# Designing a minibinder against a PilZ pilus assembly protein

The target is a type IV pilus assembly PilZ protein from Pseudodesulfovibrio, and the sequence used here may be just one domain of it. PilZ domains are best known as a family that often senses the bacterial messenger cyclic di-GMP.

Target sequence: MSEVVKVCFDMNQESFQALKRMARGEGVDCSQFVSGIVEGCLRDFMSRDWTANGKDRRKYPRVDVSIPAISCVKFSDREMRSYPVMVDDVSEGGLRISFKDVSPDMGERLANSSFFEVFFTIPELSQTVSFYCKRLRHKVDRDLTLVGVFEGNNAETRSMMDIMLQHYIA

The site is mostly a face of β-strands. Its nonpolar part includes P68, A69, I70, C72, P84, F119 and F120. Around these lie polar residues such as S82, T121, S126, T128 and S130, with a positive charge at R81. Two helices add P123, E156, T157 and M160 at the edge.

The binder is a 79-residue helical minibinder, and it is the first baseline.

Starting binder: MRYYEKLDLAKVEKHPKKVAEVLVDYLIENSELADEEILDEEFSLVSDNDQLLTNYVAYLVNRFGPDISEELFEELDKI

The predicted pose of the binder on its target:
């Protein structure tokens, strides 16, 4: 069993109330919510290659976009559902999508699915592509949001994402 | 190669609603995996948006490609 260390820090009351609301929305307590945020940040820093090569291999930043798309989820061998979504941001390794007007029952099924696929047209190329994603997390404020990491995509698909990202960064 | 790569989606974009209608009607009659109620509901969610319709066509072709005849693939580009 791994030992757990306790980390303490000060925060103002307004920030703490916001933290409590956020944690409640995710169904966890404040400690779990903060730990998730910190572990996410550490994972990002540790993923950079600072080792023997001496080069900083920077990732593309997450880019805010607004690209209409179709997302689909396979629930069983005989049931697959598609929904219109908005791609809200993209990066080299993943994307975030938001659903509009899905029922609570369907939202729960979508949030509990491990994978999803997203179909959209890259505006600069006028070319439709699809990305297969593993869901990392979900969030429900007003609408369901899924965050995913690209998985199983071929080199051509990754190259098209790179072209899109270069446009938005430039 | 993905099934939607068999289509010229730039041509589909010119009449995406009609292409989607033809494809949905075909799949309902020709695919055991197609559920009419589900496909009708999905289509209704995108029917007013040409960009979403084009993406929906790509999704349908990719999902149901084995059930789509080569003749239909050739005809979809010509609508």
């Amino acid at each position: 069993m791994s030992e757990v260390v306790k980390v303490c820090f000060d925060m103002n009351q307004e920030s703490f109330q916001a933290l409590k609301r956020m944690a409640r929305g995710e169904g966890v307590d404040c400690s779990q919510f903060v730990s998730g945020i910190v572990e996410g940040c550490l994972r990002d820093f540790m993923s950079r290659d600072w080792t023997a090569n001496g080069k900083d291999r920077r990732k593309y930043p997450r880019v805010d976009v607004s690209i209409p798309a179709i997302s689909c989820v396979k629930f069983s061998d005989r049931e697959m559902r598609s929904y219109p979504v908005m791609v809200d941001d993209v990066s080299e390794g993943g994307l975030r999508i938001s659903f509009k007007d899905v029922s609570p029952d369907m939202g729960e099924r979508l949030a509990n699915s491990s994978f999803f696929e997203v179909f959209f047209t890259i505006p600069e190329l006028s070319q439709t592509v699809s990305f297969y994603c593993k869901r990392l997390r979900h969030k429900v404020d007003r609408d369901l949001t899924l965050v995913g990491v690209f998985e199983g995509n071929n080199a051509e698909t990754r190259s098209m994402m790179d072209i899109m990202l270069q446009h938005y960064i430039a | 190669m993905r099934y939607y790569e068999k289509l010229d989606l730039a041509k589909v974009e010119k009449h995406p609603k009609k292409v989607a209608e033809v494809l949905v009607d075909y799949l309902i009659e020709n695919s055991e995996l197609a559920d009419e109620e589900i496909l009708d509901e999905e289509f209704s969610l995108v029917s007013d948006n040409d960009q979403l319709l084009t993406n929906y066509v790509a999704y349908l072709v990719n999902r149901f490609g084995p059930d789509i005849s080569e003749e239909l693939f050739e005809e979809l580009d010509k609508i």

Its helix 4 lies across the strands, with L52, N55, Y56, Y59, N62 and R63 facing the target. Helix 3 brings I38, E42, L45 and V46 to the stretch from R81 to P84. The N-terminal loop places R2 and Y4 near S130, and L9 on helix 1 meets T128.

Structures and outcomes alike are computed: each effect comes from comparing how a structure prediction model scores the interfaces, and nothing is measured. Each variant below is built on the current baseline and compared with it.

## Helix 4 over the strands

If the binder undergoes Y56V + Y59V, its complex with the target is predicted to form much less readily, so the baseline stays. In the baseline, binder Y56 rests on target I70, while Y59 spans I70, C72, M80, S82 and F119. V56 still meets I70, but V59 no longer reaches M80 or S82. Valine is smaller than tyrosine and has no aromatic ring, which may leave this surface less well covered. The pair can't say which mutation matters more.

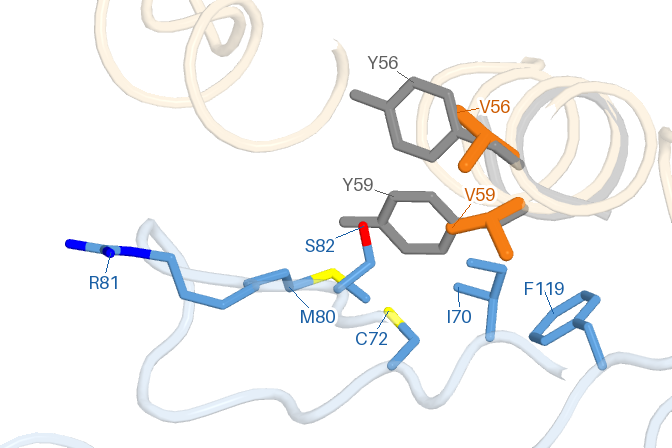
Binder mutations Y56V and Y59V near target I70, C72, M80, R81, S82 and F119, with old side chains in gray, new ones in orange and target residues in blue. These views use one predicted model apiece and draw its polar contacts as dashes; the text counts only contacts that most of the models share.

Introducing L45M + Y59V is predicted to lower binding to the target, and the baseline is kept. On helix 3, M45 touches the same Y83 and P84 that L45 does. V59 again loses M80 and S82, and nearby R63 gives up its hydrogen bond to the M80 backbone. R2 gains a salt bridge with target E156, but this doesn't make up the difference. The smaller side chain at 59 is a plausible cause, though L45M can't be cleared.

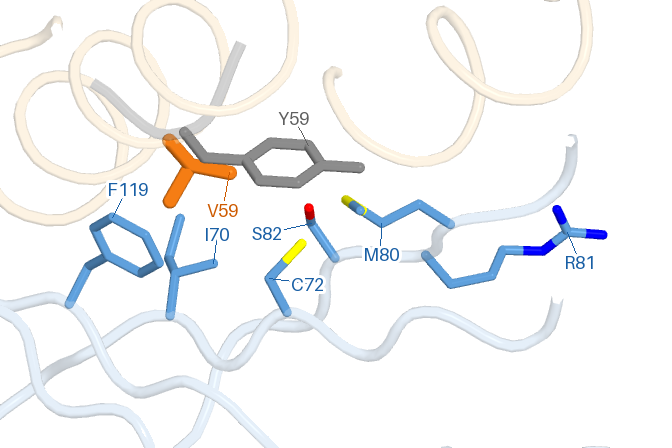
Binder mutation Y59V near target I70, C72, M80, R81, S82 and F119.

The binder with L52G + N55Y should, by prediction, bind the target far less avidly than the baseline, which therefore stands. L52 normally covers P68, A69 and P84. N55 touches I70, F119 and F120 and hydrogen-bonds to T121 and to the P68 backbone. The model can't place this variant with confidence, so its contacts can't be read. Glycine has no side chain to cover a nonpolar patch, which may be part of the problem, but the two mutations aren't separated.

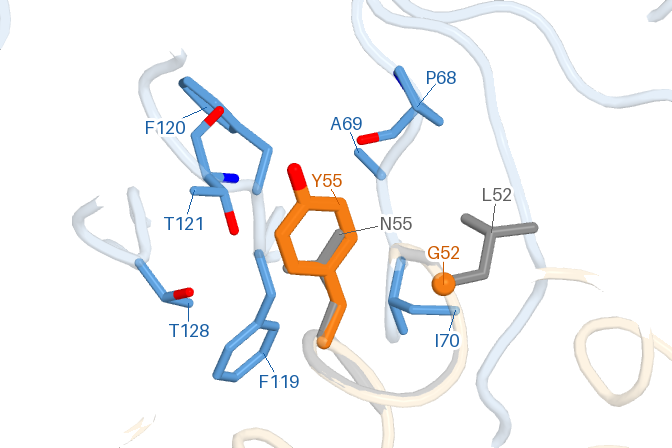
Binder mutations L52G and N55Y laid onto the earlier design's pose, near target P68, A69, I70, F119, F120, T121 and T128.

## Position 59, with a look at the loop

If the binder undergoes R2L + Y59Q, its complex with the target is predicted to form much less readily, and the baseline doesn't change. R2, in the N-terminal loop, hydrogen-bonds to S130 and its backbone; L2 makes only slight contact there. Q59 keeps I70, C72 and F119 and gains a hydrogen bond to S82. Leucine's side chain can't hydrogen-bond, so the lost loop contacts may weigh heavily, but glutamine at 59 could share the blame.

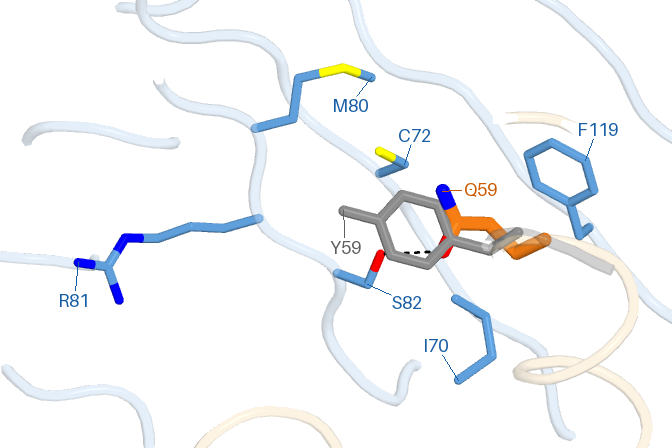
Binder mutation Y59Q near target I70, C72, M80, R81, S82 and F119.

Introducing Y59A is predicted to leave binding to the target about intact. With no gain to carry forward, the baseline remains. This is a surprise from the contacts alone: A59 touches only F119, where Y59 touches five residues. Elsewhere, L52 now reaches I70 and R2 presses against S130, which may offset the loss. A small nonpolar residue seems tolerable here, at least by itself.

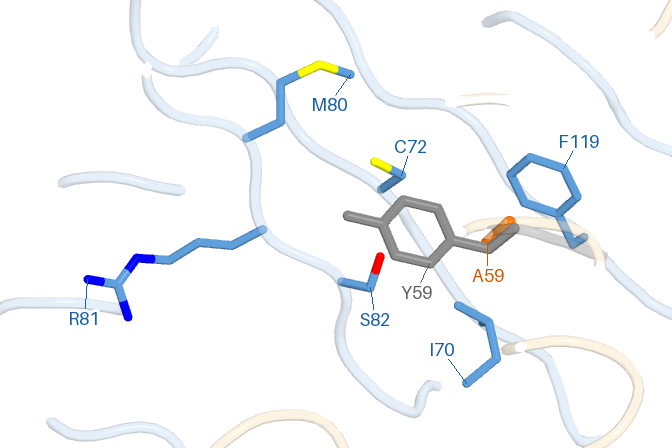
Binder mutation Y59A near target I70, C72, M80, R81, S82 and F119.

The binder with Y59H should, by prediction, bind the target far less avidly than the baseline, so it isn't carried forward. H59 still touches I70, C72, S82 and F119 and loses only M80. Contact loss is thus a poor explanation, since alanine loses more and fares better. Histidine is more polar than tyrosine, and that may suit the nonpolar part of this surface badly.

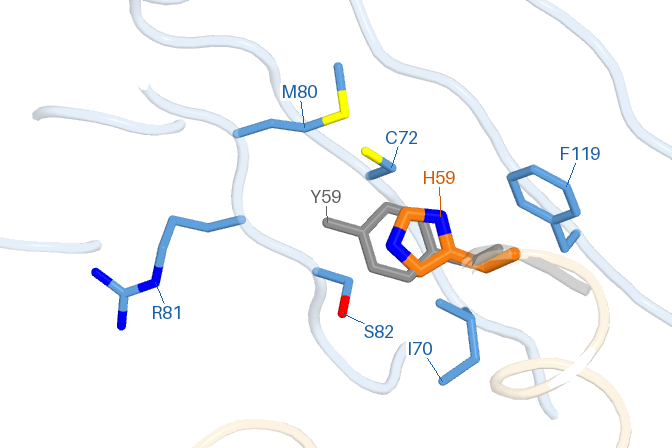
Binder mutation Y59H near target I70, C72, M80, R81, S82 and F119.

## The two ends of the helix 4 contact

If the binder undergoes L52I + N62Y, its complex with the target is predicted to form less readily, and the baseline holds. I52 keeps P68 and P84 but loses A69, while Y62 meets F119 just as N62 does. The larger changes are in the loop, where Y4 loses its hydrogen bonds to S130 and R2 trades one to the S130 backbone for a salt bridge with E156. Those lost hydrogen bonds may explain the drop, but which mutation causes them is unclear.

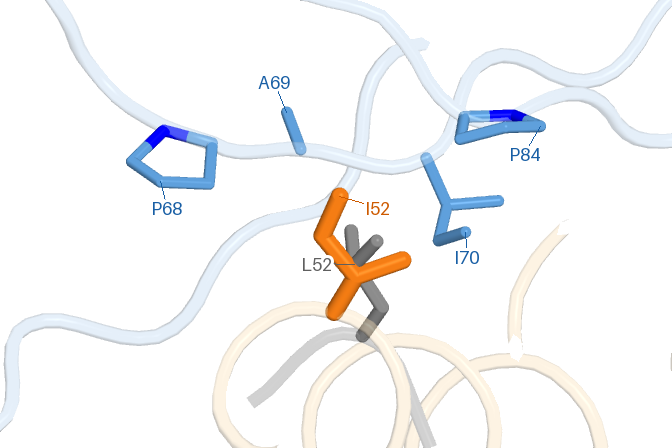
Binder mutation L52I near target P68, A69, I70 and P84.

## The N-terminal loop and its partners

Introducing Y4L + E42D is predicted to lower binding to the target by a wide margin, leaving the baseline in place. Y4 sits against F119, V129 and S130 and hydrogen-bonds to S130 and its backbone. L4 touches only T128, and R2 loses its own hydrogen bonds to S130 as well. On helix 3, D42 keeps its hold on S82 and adds a salt bridge with R81. Leucine can't replace tyrosine's hydrogen bonds, a likely weakness, though E42D isn't ruled out.

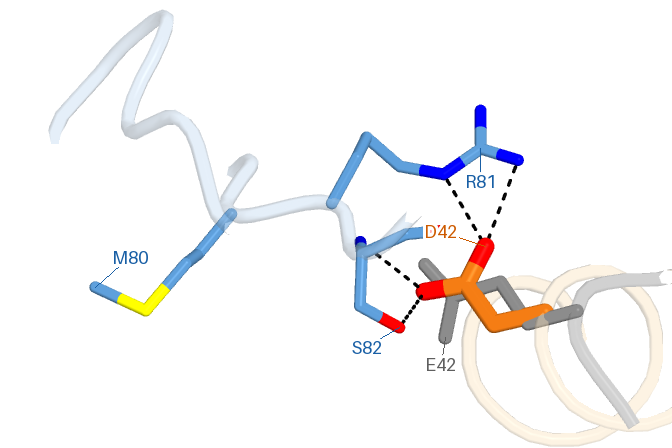
Binder mutation E42D near target M80, R81 and S82.

The binder with Y4L + R63K should, by prediction, bind the target far less avidly than the baseline, which is kept. L4 again leaves S130 for T128, and R2 again loses its hydrogen bonds there. At the far end of helix 4, R63 hydrogen-bonds to the M80 backbone, whereas K63 makes only marginal contact with M80. The repeated loss around S130 fits a need for a polar, aromatic residue at 4, but R63K may add to the damage.

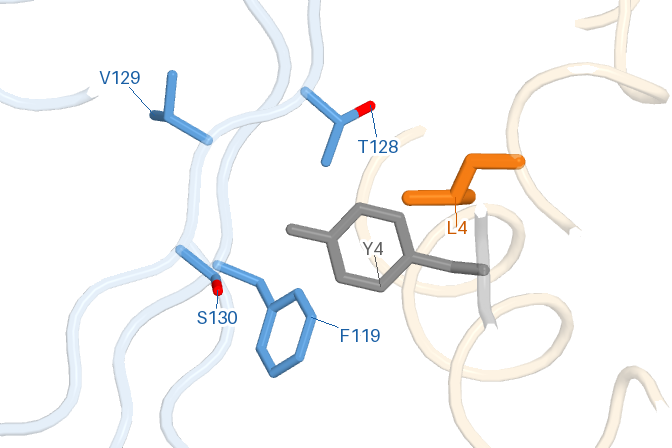
Binder mutation Y4L near target F119, T128, V129 and S130.

## Helix 3 along R81 to P84

If the binder undergoes E42Q + V46E, its complex with the target is predicted to form much less readily, so the baseline carries on. E42 hydrogen-bonds to S82 and its backbone, and V46 lies on P84. The model finds no pose for this variant that it trusts, so the new contacts are unknown. Glutamate at 46 would put a charge where a nonpolar side chain meets proline, a likely mismatch, but the loss of charge at 42 could also count.

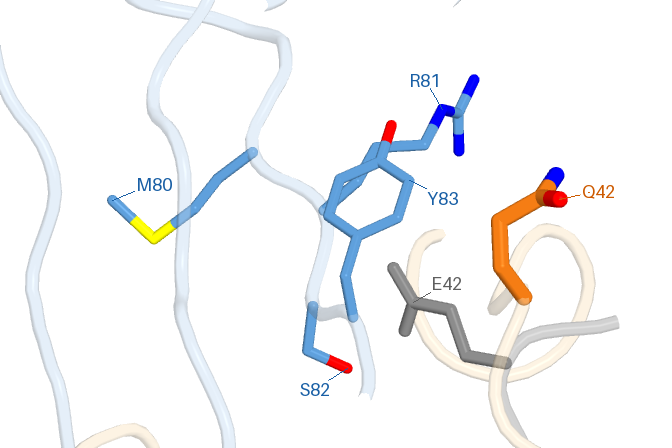
Binder mutation E42Q near target M80, R81, S82 and Y83.

## Helix 1 and the start of helix 4

Introducing E13M + Q51E is predicted to raise binding to the target, and this variant becomes the new baseline. E13, on helix 1, hardly meets T121, whereas M13 settles against P123. E51 touches P68, as Q51 does. In the loop, Y4 now also reaches T128 and M160, while N55 loses F119 and Y59 loses M80. Replacing a charge with a nonpolar side chain beside proline is a sensible reason for the gain, but the credit can't be divided.

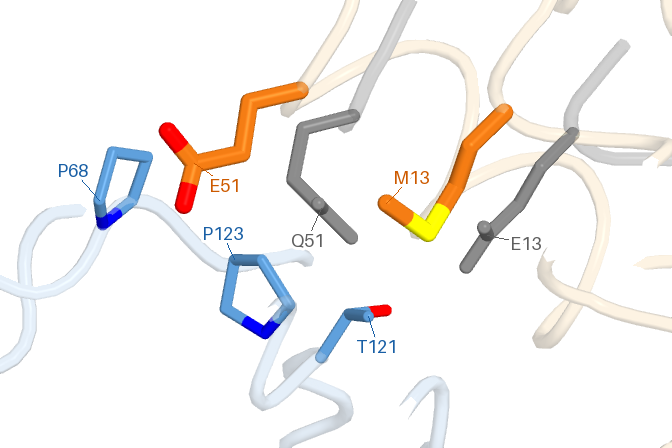
Binder mutations E13M and Q51E near target P68, T121 and P123.

## The loop again, with helix 3

The binder with Y4E + I38V should, by prediction, bind the target less avidly than the baseline, so E13M + Q51E remains the design to beat. Y4 now touches F119, T128, S130 and M160 and hydrogen-bonds to S130 and its backbone. E4 keeps only T128. On helix 3, V38 still meets R81, as I38 does. Losing the aromatic ring at 4 is the likelier problem, though the variant doesn't isolate it.

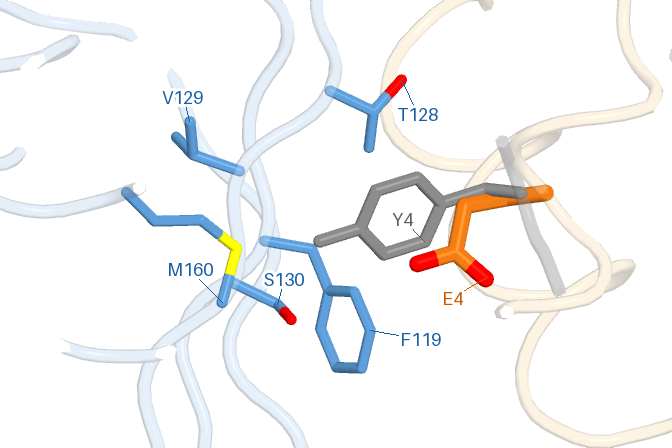
Binder mutation Y4E near target F119, T128, V129, S130 and M160.

If the binder undergoes E42D, its complex with the target is predicted to form less readily, and the baseline stays. D42 gains a salt bridge with R81 and keeps the hydrogen bond to the S82 backbone, but loses the one to the S82 side chain. Y56 and Y59 also lose their contact with I70. Aspartate has the same charge as glutamate but is shorter, so it may pull the fit slightly out of place.

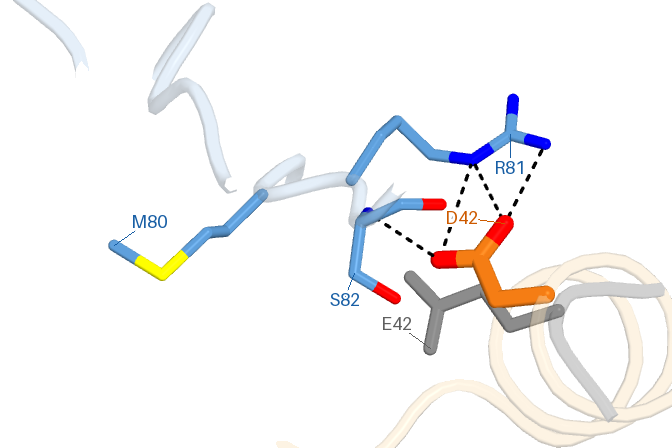
Binder mutation E42D near target M80, R81 and S82.

## Position 9 beneath the loop

Introducing L9V is predicted to raise binding to the target, and V9 joins the baseline. The local contacts don't explain this: L9 touches T121, S126, Q127 and T128, while V9 touches only S126. Elsewhere, R2 gains a hydrogen bond to T157 and N55 regains F119. Perhaps the smaller nonpolar side chain lets its surroundings settle better.

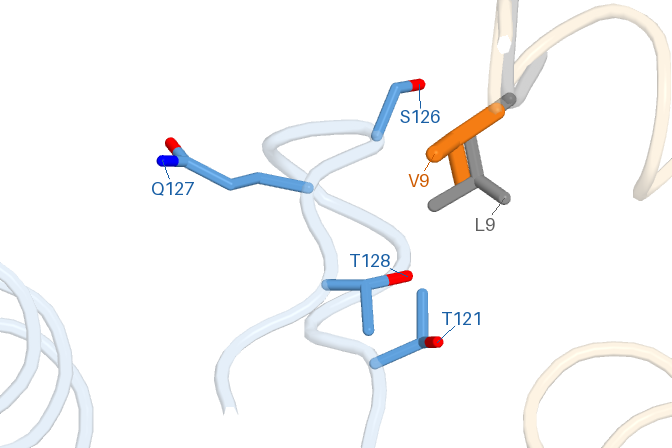
Binder mutation L9V near target T121, S126, Q127 and T128.

## Y56 and its neighbors

The binder with Y56V should, by prediction, bind the target far less avidly than the baseline, so Y56 stays. Its only listed contact is with I70, which seems too little to account for such a large effect. The model gives no dependable pose for the variant, so there are no new contacts to consult. Valine's smaller size and missing ring may matter, and here no second mutation confuses the result.

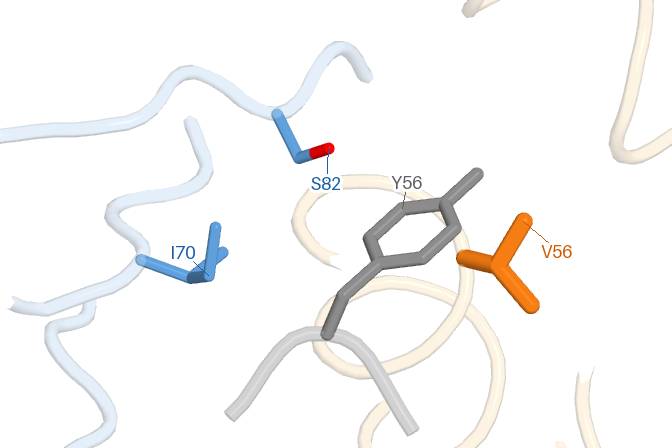
Binder mutation Y56V laid onto the earlier design's pose, near target I70 and S82.

If the binder undergoes N55F + Y56E, its complex with the target is predicted to form much less readily, leaving the baseline as it is. N55 hydrogen-bonds to T121 and to the backbones of P68 and T121, and it also touches I70, F119 and F120. Once more the placement is too uncertain to read. Phenylalanine can't make those side-chain hydrogen bonds, and glutamate would bring a charge to I70, so either mutation could do harm.

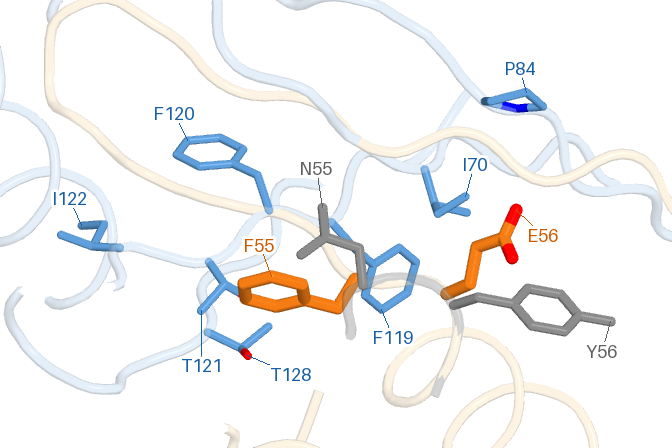
Binder mutations N55F and Y56E laid onto the earlier design's pose, near target I70, P84, F119, F120, T121, I122 and T128.

Introducing M13Q + Y56F is predicted to lower binding to the target, and the baseline is unchanged. Q13 leaves P123 and hydrogen-bonds to S126 instead. F56 still rests on I70, while N55 loses F119. Trading a nonpolar contact for a polar one may be a poor exchange at 13, but the loss of tyrosine's hydroxyl at 56 could matter too.

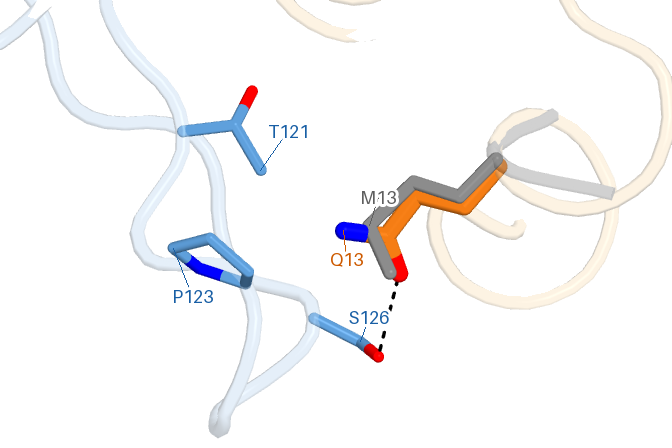
Binder mutation M13Q near target T121, P123 and S126.

The overall best design is therefore the starting binder with L9V, E13M and Q51E, and it is predicted to bind better than the start.

Final binder: MRYYEKLDVAKVMKHPKKVAEVLVDYLIENSELADEEILDEEFSLVSDNDELLTNYVAYLVNRFGPDISEELFEELDKI

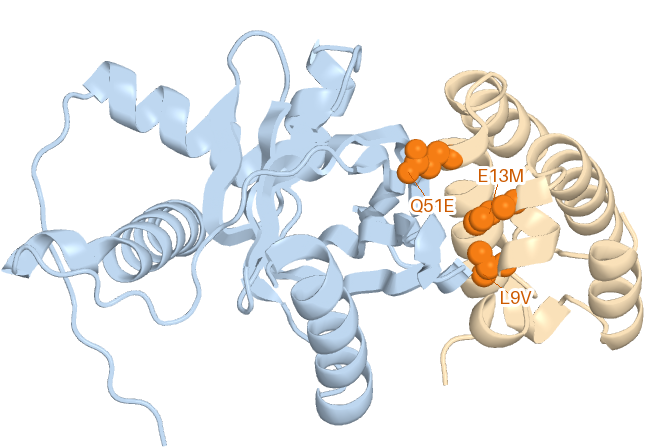
The whole final complex, with the target in pale blue, the binder in pale orange and the side chains that differ from the start as orange spheres.

## What this target wants from a binder

The predictions favor a helix laid across the strands, held at its edges by polar contacts. Position 56 gives the clearest lesson: keep tyrosine over I70, because valine alone is predicted to cost a great deal. Position 59 is subtler. Tyrosine and alanine come out about level, histidine does much worse, and valine and glutamine appear only in weaker pairs. A nonpolar or aromatic residue looks safest there.

At 55, asparagine combines hydrogen bonds to T121 and the P68 backbone with contact to the phenylalanines. Both larger aromatic replacements fail in prediction, but always with a partner mutation. Leucine at 52 suits the nonpolar patch of P68, A69 and P84, with the same caution.

In the loop, tyrosine at 4 and arginine at 2 both hydrogen-bond around S130. Every variant that changes either one is predicted to be weaker, though none tests it alone. On helix 3, glutamate at 42 is preferred to the shorter aspartate even though aspartate reaches R81, and a nonpolar residue at 46 seems right beside P84.

On helix 1, a small nonpolar valine at 9 is favored over leucine. Methionine at 13 beside P123 looks helpful, but it arrives together with glutamate at 51, so its own share is unknown.

What to avoid, on these predictions, is shrinking Y56, putting histidine at 59, or giving up the polar contacts at S82 and S130 for a new contact nearby. A salt bridge or an extra hydrogen bond doesn't guarantee a better design, and a shorter contact list doesn't rule one out.